The target is arabinose 5-phosphate isomerase KdsD, from Pseudomonadota.

Target sequence: MAEERTVFQSISRKHVLSLGPHASVRDAAGVMTRANCGSVLIMEPPDIVLGILTERDLMTRVLAKGLDPDRTAVREVMTPNPICVSPETLVSDAVVLMLERGFRHLPLVSGTKILGVFSVRDALPREIGVALGQAEFNAQVNDVLG

Starting minibinder sequence: SDEEILKEKLRPIAKLALRTLSKDELASTMLLLIGLYKKNPESIFGKLFMAILEATKKNPKYDEIYQEMKKRLQ

A model of the two together, with the target as the first chain:
């Protein structure tokens, strides 16, 4: 039987997308859009992780609240002090942690170095993860309408 | 119902998994999913586990995986 993969073996993006805490929400949206990435780490030099901001946060904490993306700093809407795991963490353990805490993204840290961000989509082969995400969205929409 | 709608969406995903994943990839995926199923059968991952398991049930190519997963459910 195959051995279970680690979170580091499963991530598709191995370098870190980041911004400083005073960057605007518009900057975060721009960076995530240009990188086609669902999250950005909020960091202070040299390697201090202050928080994480996700596409879902932009929808729920910025757009839904009517905040001005040019006048709102990412530190105001980020999730502060995110739970981080080692790159050797097994995928199953990471998924359980994310499900229990309601997170969809989990930074990978080894010592002072940030190695990437594991997302729930990385738990499954790419095509399956994408298809599952679409099915989950459709179920949520139908719950609201029904 | 929401359950029926989700089931209709998960069945094609299960078939996609069988078409696109190697046996080793499918086995690794099912090992992850059975653990999540046991923690919460009603989660999206638990429901996906059952959809894939059902898809393997009548397919001789995947009988070994089906039997192993059934054993682990005991």

All structures here are computed rather than measured, as is every verdict on whether an edit strengthens, weakens or preserves binding.

## Variant 1

What happens when the starting binder takes A17→V in helix 1 and S28→L in helix 2?

Prediction: The pair is computed to be unfavorable. Binder A17 originally rests against target I128, while S28 grazes target A2 and E3. The larger side chains may crowd these spots, but the variant cannot be placed reliably, and neither edit can be blamed alone.

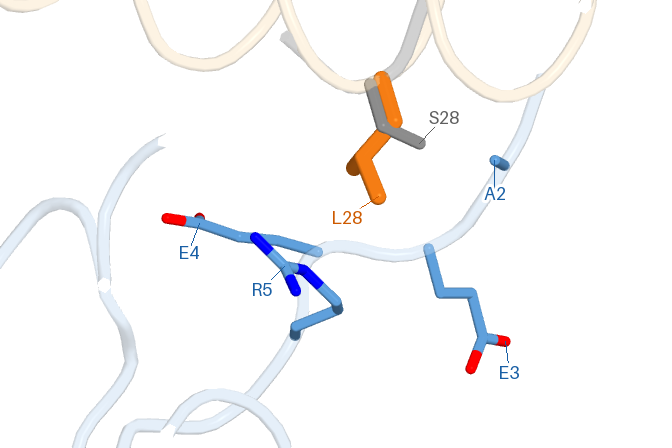
S28→L near target A2, E3, E4 and R5, overlaid on the earlier pose, with the old side chain gray, the new one orange and target residues blue. These views use one predicted model apiece and draw its polar contacts as dashes; only those that persist from model to model count as bonds in the text.

## Variant 2

How does L48→F, in binder helix 3, compare with the start?

Prediction: It comes out behind in the prediction. The leucine meets target L132 in a nonpolar contact. Phenylalanine is also nonpolar, so its rigid, bulkier ring may be the problem, though there is no dependable structure to confirm this.

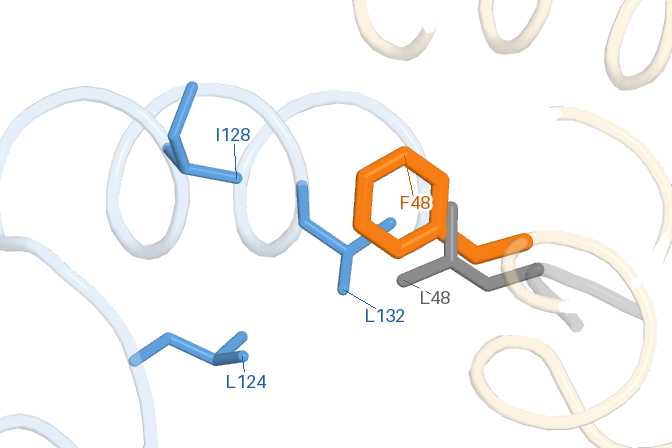
L48→F with target L124, I128 and L132.

## Variant 3

What does L16→F do in binder helix 1?

Prediction: It is predicted to weaken binding. L16 lies against target E127 and I128, and a flat ring may fit there less well than a branched chain. Where the ring would settle is uncertain.

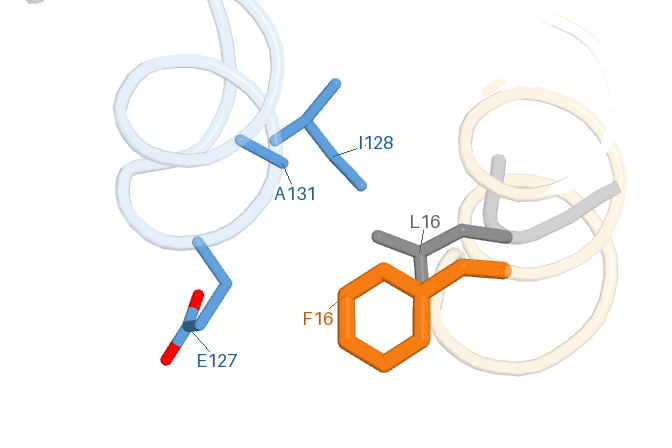
L16→F with target E127, I128 and A131.

## Variant 4

How does the binder fare with L16→Y together with L36→M in helix 2?

Prediction: This is a predicted loss. In the start, L16 contacts target E127 and I128, and L36 contacts target V95; the new contacts are unresolved. The result fits the idea that position 16 accommodates rings poorly, although the flexible methionine could also contribute.

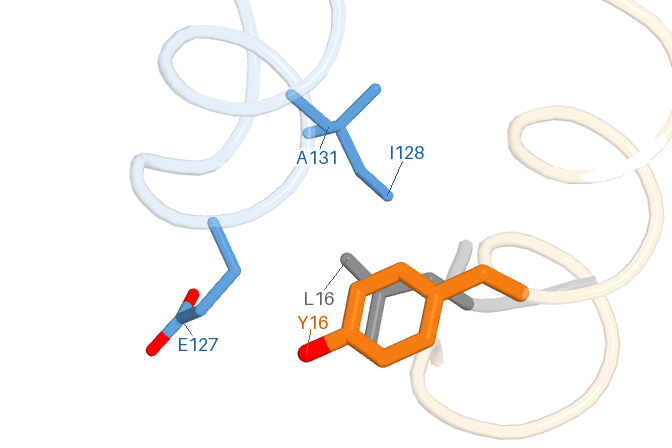
L16→Y with target E127, I128 and A131.

## Variant 5

What follows from L33→F in binder helix 2?

Prediction: The edit is predicted to destabilize the complex. L33 makes a leucine-to-leucine contact with target L124. The variant yields no trustworthy arrangement, so a mismatch between the ring and that surface is only an inference.

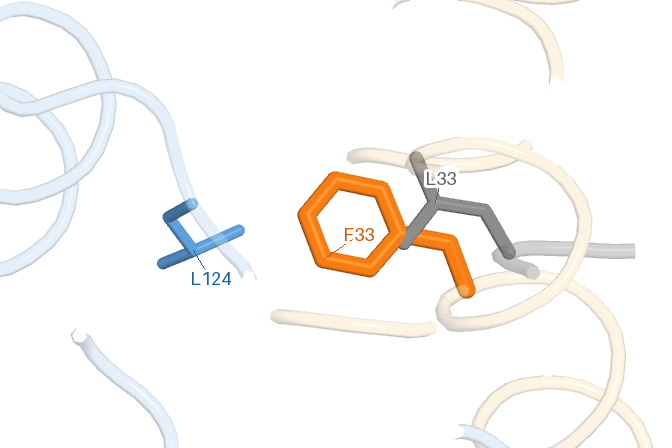
L33→F with target L124.

## Variant 6

What is the effect of A17→Y in binder helix 1 with K39→F in helix 2?

Prediction: The variant comes out behind in the prediction, and the start remains the best design so far. A17 sits against target I128, while K39 touches target V96 and forms a salt bridge with target E100. Phenylalanine cannot keep that charge pair, and tyrosine may overfill the alanine's space. Without a reliable model of the variant, either explanation remains possible.

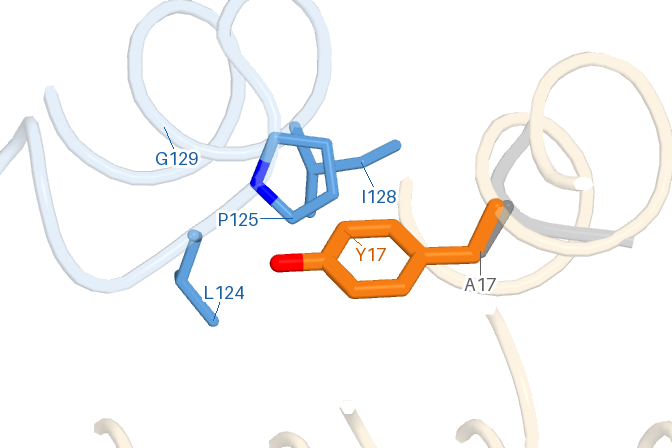
A17→Y overlaid on the earlier pose, with target L124, P125, I128 and G129.

## Variant 7

What happens with D2→A in binder helix 1 and L36→I in helix 2?

Prediction: The result is a large predicted gain. D2 holds a negative charge close to target D143, whereas alanine touches target A139 and D143 without that repulsion. L36 contacts only target V95, but isoleucine also reaches target S92 and V96. Elsewhere, binder I5 picks up target A139, and binder L31 picks up target A2 and E3.

Charge relief and fuller packing are both plausible causes, and their shares cannot be separated. Both edits are carried forward.

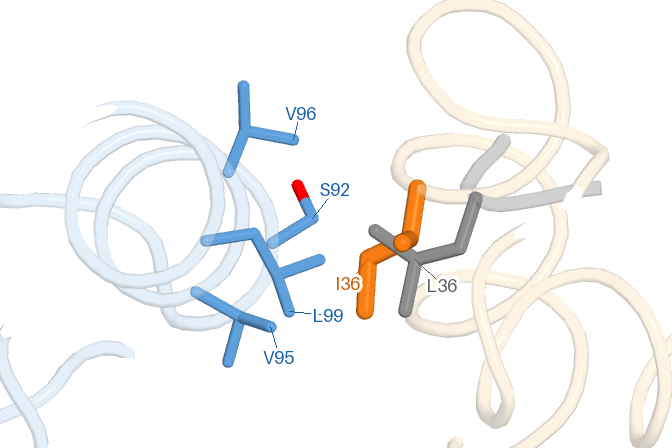
L36→I with target S92, V95, V96 and L99.

## Variant 8

How does the best design so far respond to T20→Y in helix 1?

Prediction: The edit is predicted to weaken binding greatly. T20 only skims target E127 and I128, but a light contact need not mean spare room. Tyrosine may be too large here, although no clear bound arrangement emerges to show a clash.

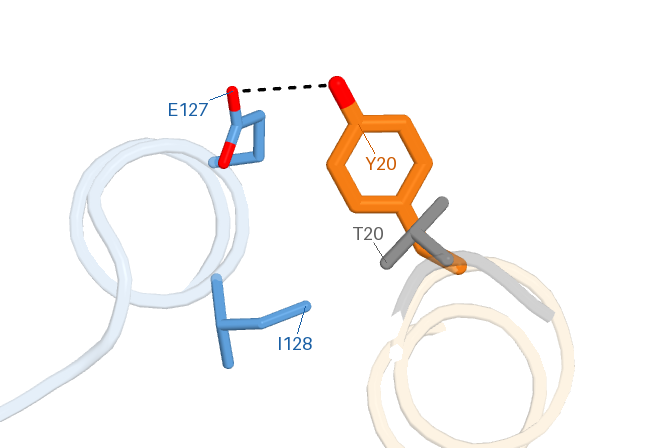
T20→Y with target E127 and I128.

## Variant 9

What do A2→S and T20→V, both in binder helix 1, do together?

Prediction: Predicted binding is about unchanged, and neither edit is kept. Serine retains the contacts with target A139 and D143 and adds hydrogen bonding to D143, perhaps repaying only the cost of shedding water. Valine, close to threonine in size, stays at the fringe of target E127 and I128.

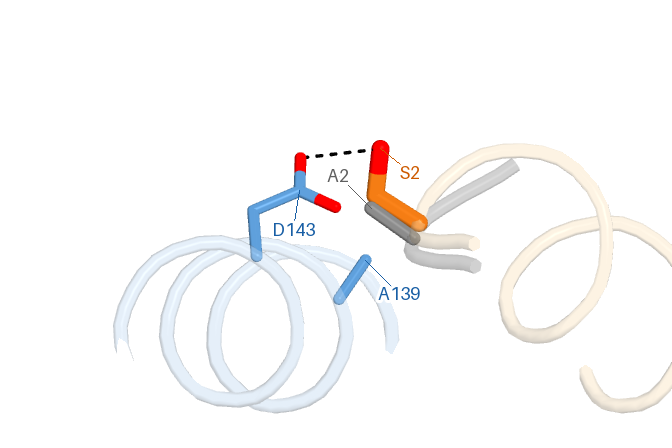
A2→S with target A139 and D143.

## Variant 10

Where does a binder with I5→E and K9→Q in helix 1 stand?

Prediction: It comes out ahead in the prediction, and both edits are kept. I5 lies against target A139 and N142, while the glutamate merely brushes N142. Glutamine preserves the lysine's contact with target A135 and adds a hydrogen bond to target N138. That pairing of amides may outweigh the lost packing, but neither edit is tested alone.

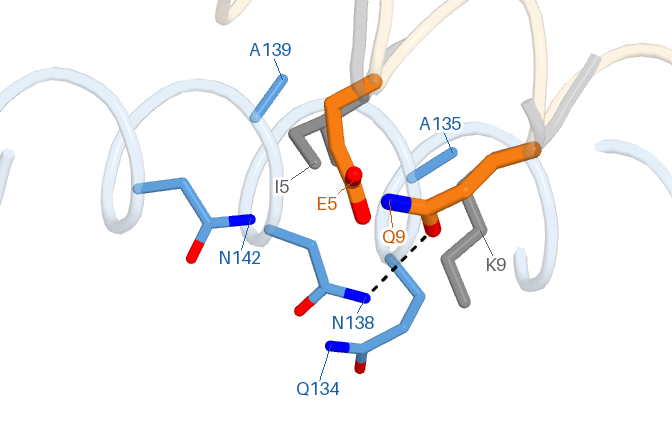
K9→Q and I5→E with target Q134, A135, N138, A139 and N142.

## Variant 11

What comes of L21→M, in the loop after binder helix 1, with I44→L in helix 3?

Prediction: Together they are computed to be unfavorable. Position 21 still meets target P125, and position 44 still meets target L132 and E136. Elsewhere, binder A17, L31 and L33 lose target I128, A2 and L124, respectively, while binder F45 gains target A123 and binder L48 gains target L124. These conservative edits may shift the binder into a poorer overall fit.

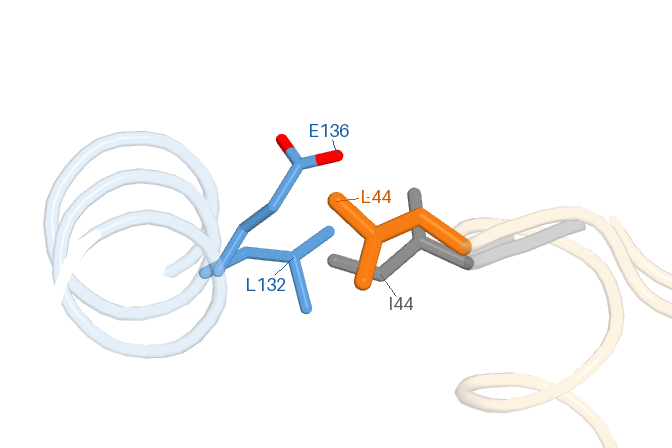
I44→L with target L132 and E136.

## Variant 12

How do T29→Y in binder helix 2 and F45→L in helix 3 affect the complex?

Prediction: They are predicted to destabilize it severely. F45 spans a nonpolar patch of target V95, V120 and L124, while T29 hardly reaches target L124 and P125. Leucine may underfill the patch and tyrosine may crowd its edge, but the variant's placement is too uncertain to tell.

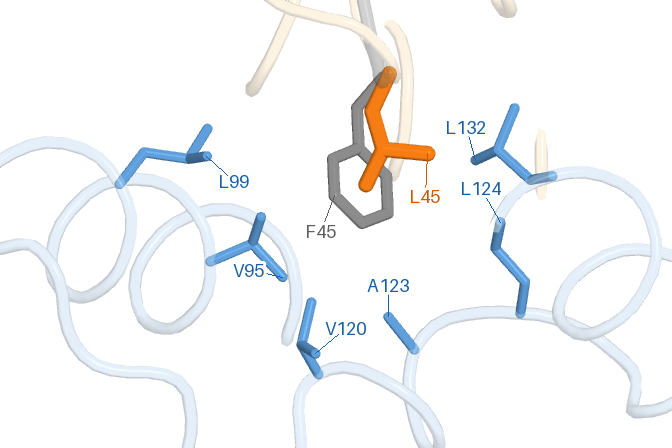
F45→L overlaid on the earlier pose, with target V95, L99, V120, A123, L124 and L132.

## Variant 13

What does N40→H do in the loop after binder helix 2?

Prediction: It is predicted to strengthen binding and joins the best design so far. Asparagine contacts only target L99, whereas histidine lies against target V96, L99 and E100 and hydrogen-bonds to E100. Its ring offers both a packing surface and polar nitrogens, which probably suits this mixed patch. The gain comes even though binder A2, L31 and I36 lose target A139, A2 and V96, respectively.

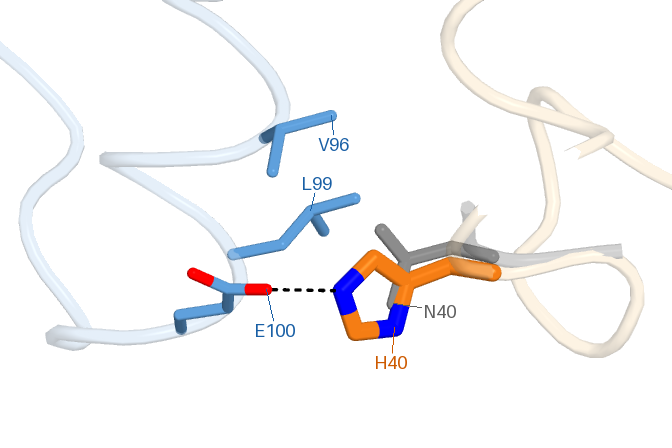
N40→H with target V96, L99 and E100.

## Variant 14

How does L33→I in binder helix 2 fare?

Prediction: It gives a predicted loss. Leucine sits against target L124, which isoleucine scarcely reaches. Binder S28 also loses its hydrogen bond to the backbone of target E3, although binder L32 and F45 gain target S92 and A123, respectively. Since phenylalanine also falls behind here, leucine's particular shape seems to matter.

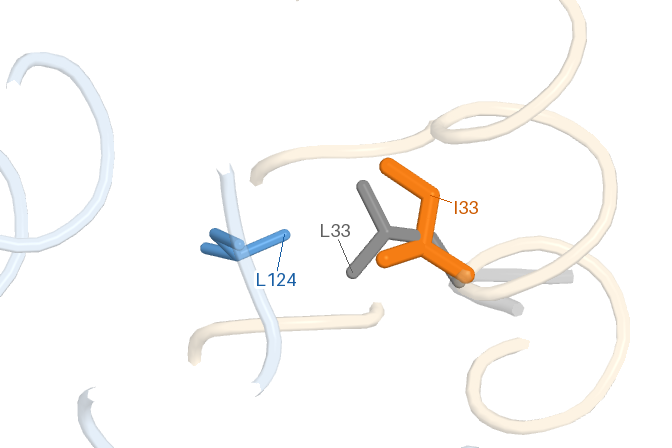
L33→I with target L124.

## Variant 15

What results from I13→W in binder helix 1 and L32→N in helix 2?

Prediction: The pair is predicted to weaken binding. Tryptophan keeps target A131 and L132 and adds A135. Asparagine keeps target E4 and V91 and adds hydrogen bonds to E4 and the backbone of target R5. However, binder Q9, L16 and L48 lose target A135, I128 and L132, respectively. The big ring may displace its neighbors, or a polar amide may be costly beside V91.

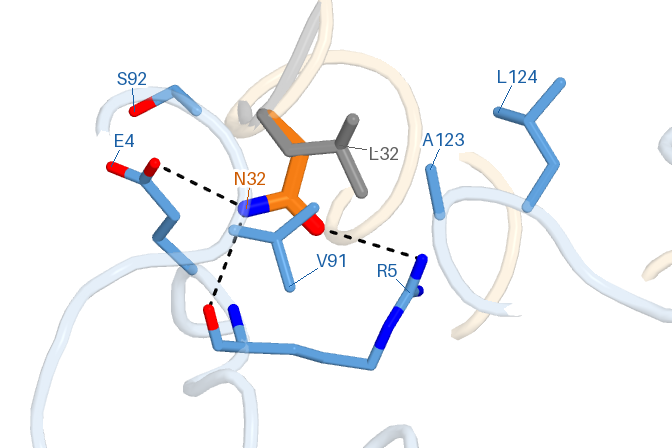
L32→N with target E4, R5, V91, S92, A123 and L124.

## Variant 16

What happens with A2→N in binder helix 1 and D24→N in helix 2?

Prediction: The variant is about level in the prediction and is not carried forward. Binder position 2 still touches target D143, and position 24 remains only marginally in contact with target A2. As with serine, position 2 appears to tolerate another small, uncharged residue.

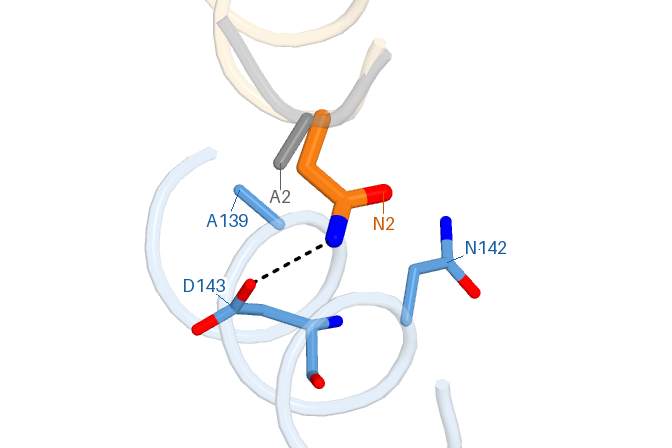
A2→N with target A139, N142 and D143.

## The resulting design

The best design overall is variant 13, which carries D2→A, I5→E, K9→Q, L36→I and N40→H. It shows a large predicted gain over the start, and its interface is modelled with confidence.

Final sequence: SAEEELKEQLRPIAKLALRTLSKDELASTMLLLIGIYKKHPESIFGKLFMAILEATKKNPKYDEIYQEMKKRLQ

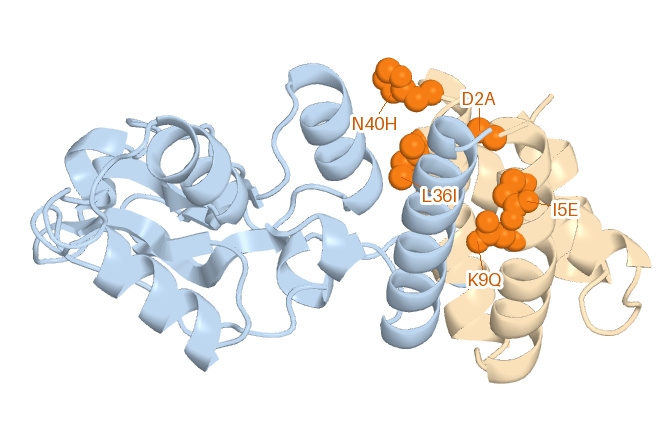
The whole final complex, with the target pale blue, the binder pale orange and side chains that differ from the start as orange spheres.

## What this target wants from a binder

The predictions favor a nonpolar core of closely fitted shapes. Binder I13, L16 and A17 cover target I128, A131 and L132, and binder L21 meets target P125. Binder L32, L33 and I36 meet target V91, L124 and V95, respectively. Binder F45 spans target V95, V120 and L124, while binder I44 and L48 share target L132. Single edits support leucine at 16, 33 and 48; the case for alanine at 17, isoleucine at 36 and phenylalanine at 45 rests on paired edits.

Around that core, the predictions favor side chains matched to the target's polar groups, most clearly histidine at 40 beside target E100. Glutamine at 9 and glutamate at 5 are favored as a pair, and in the final model they hydrogen-bond to target N138 and N142, respectively. Position 2 appears best left uncharged, with alanine, serine and asparagine faring similarly.

The predictions argue against aromatic rings at 16, 20, 33 and 48 and against isoleucine at 33. Less directly, they disfavor enlarging position 17, shrinking position 45 or placing a negative charge at position 2, beside target D143. Added hydrogen bonds do not ensure a predicted gain, especially when packing is lost elsewhere.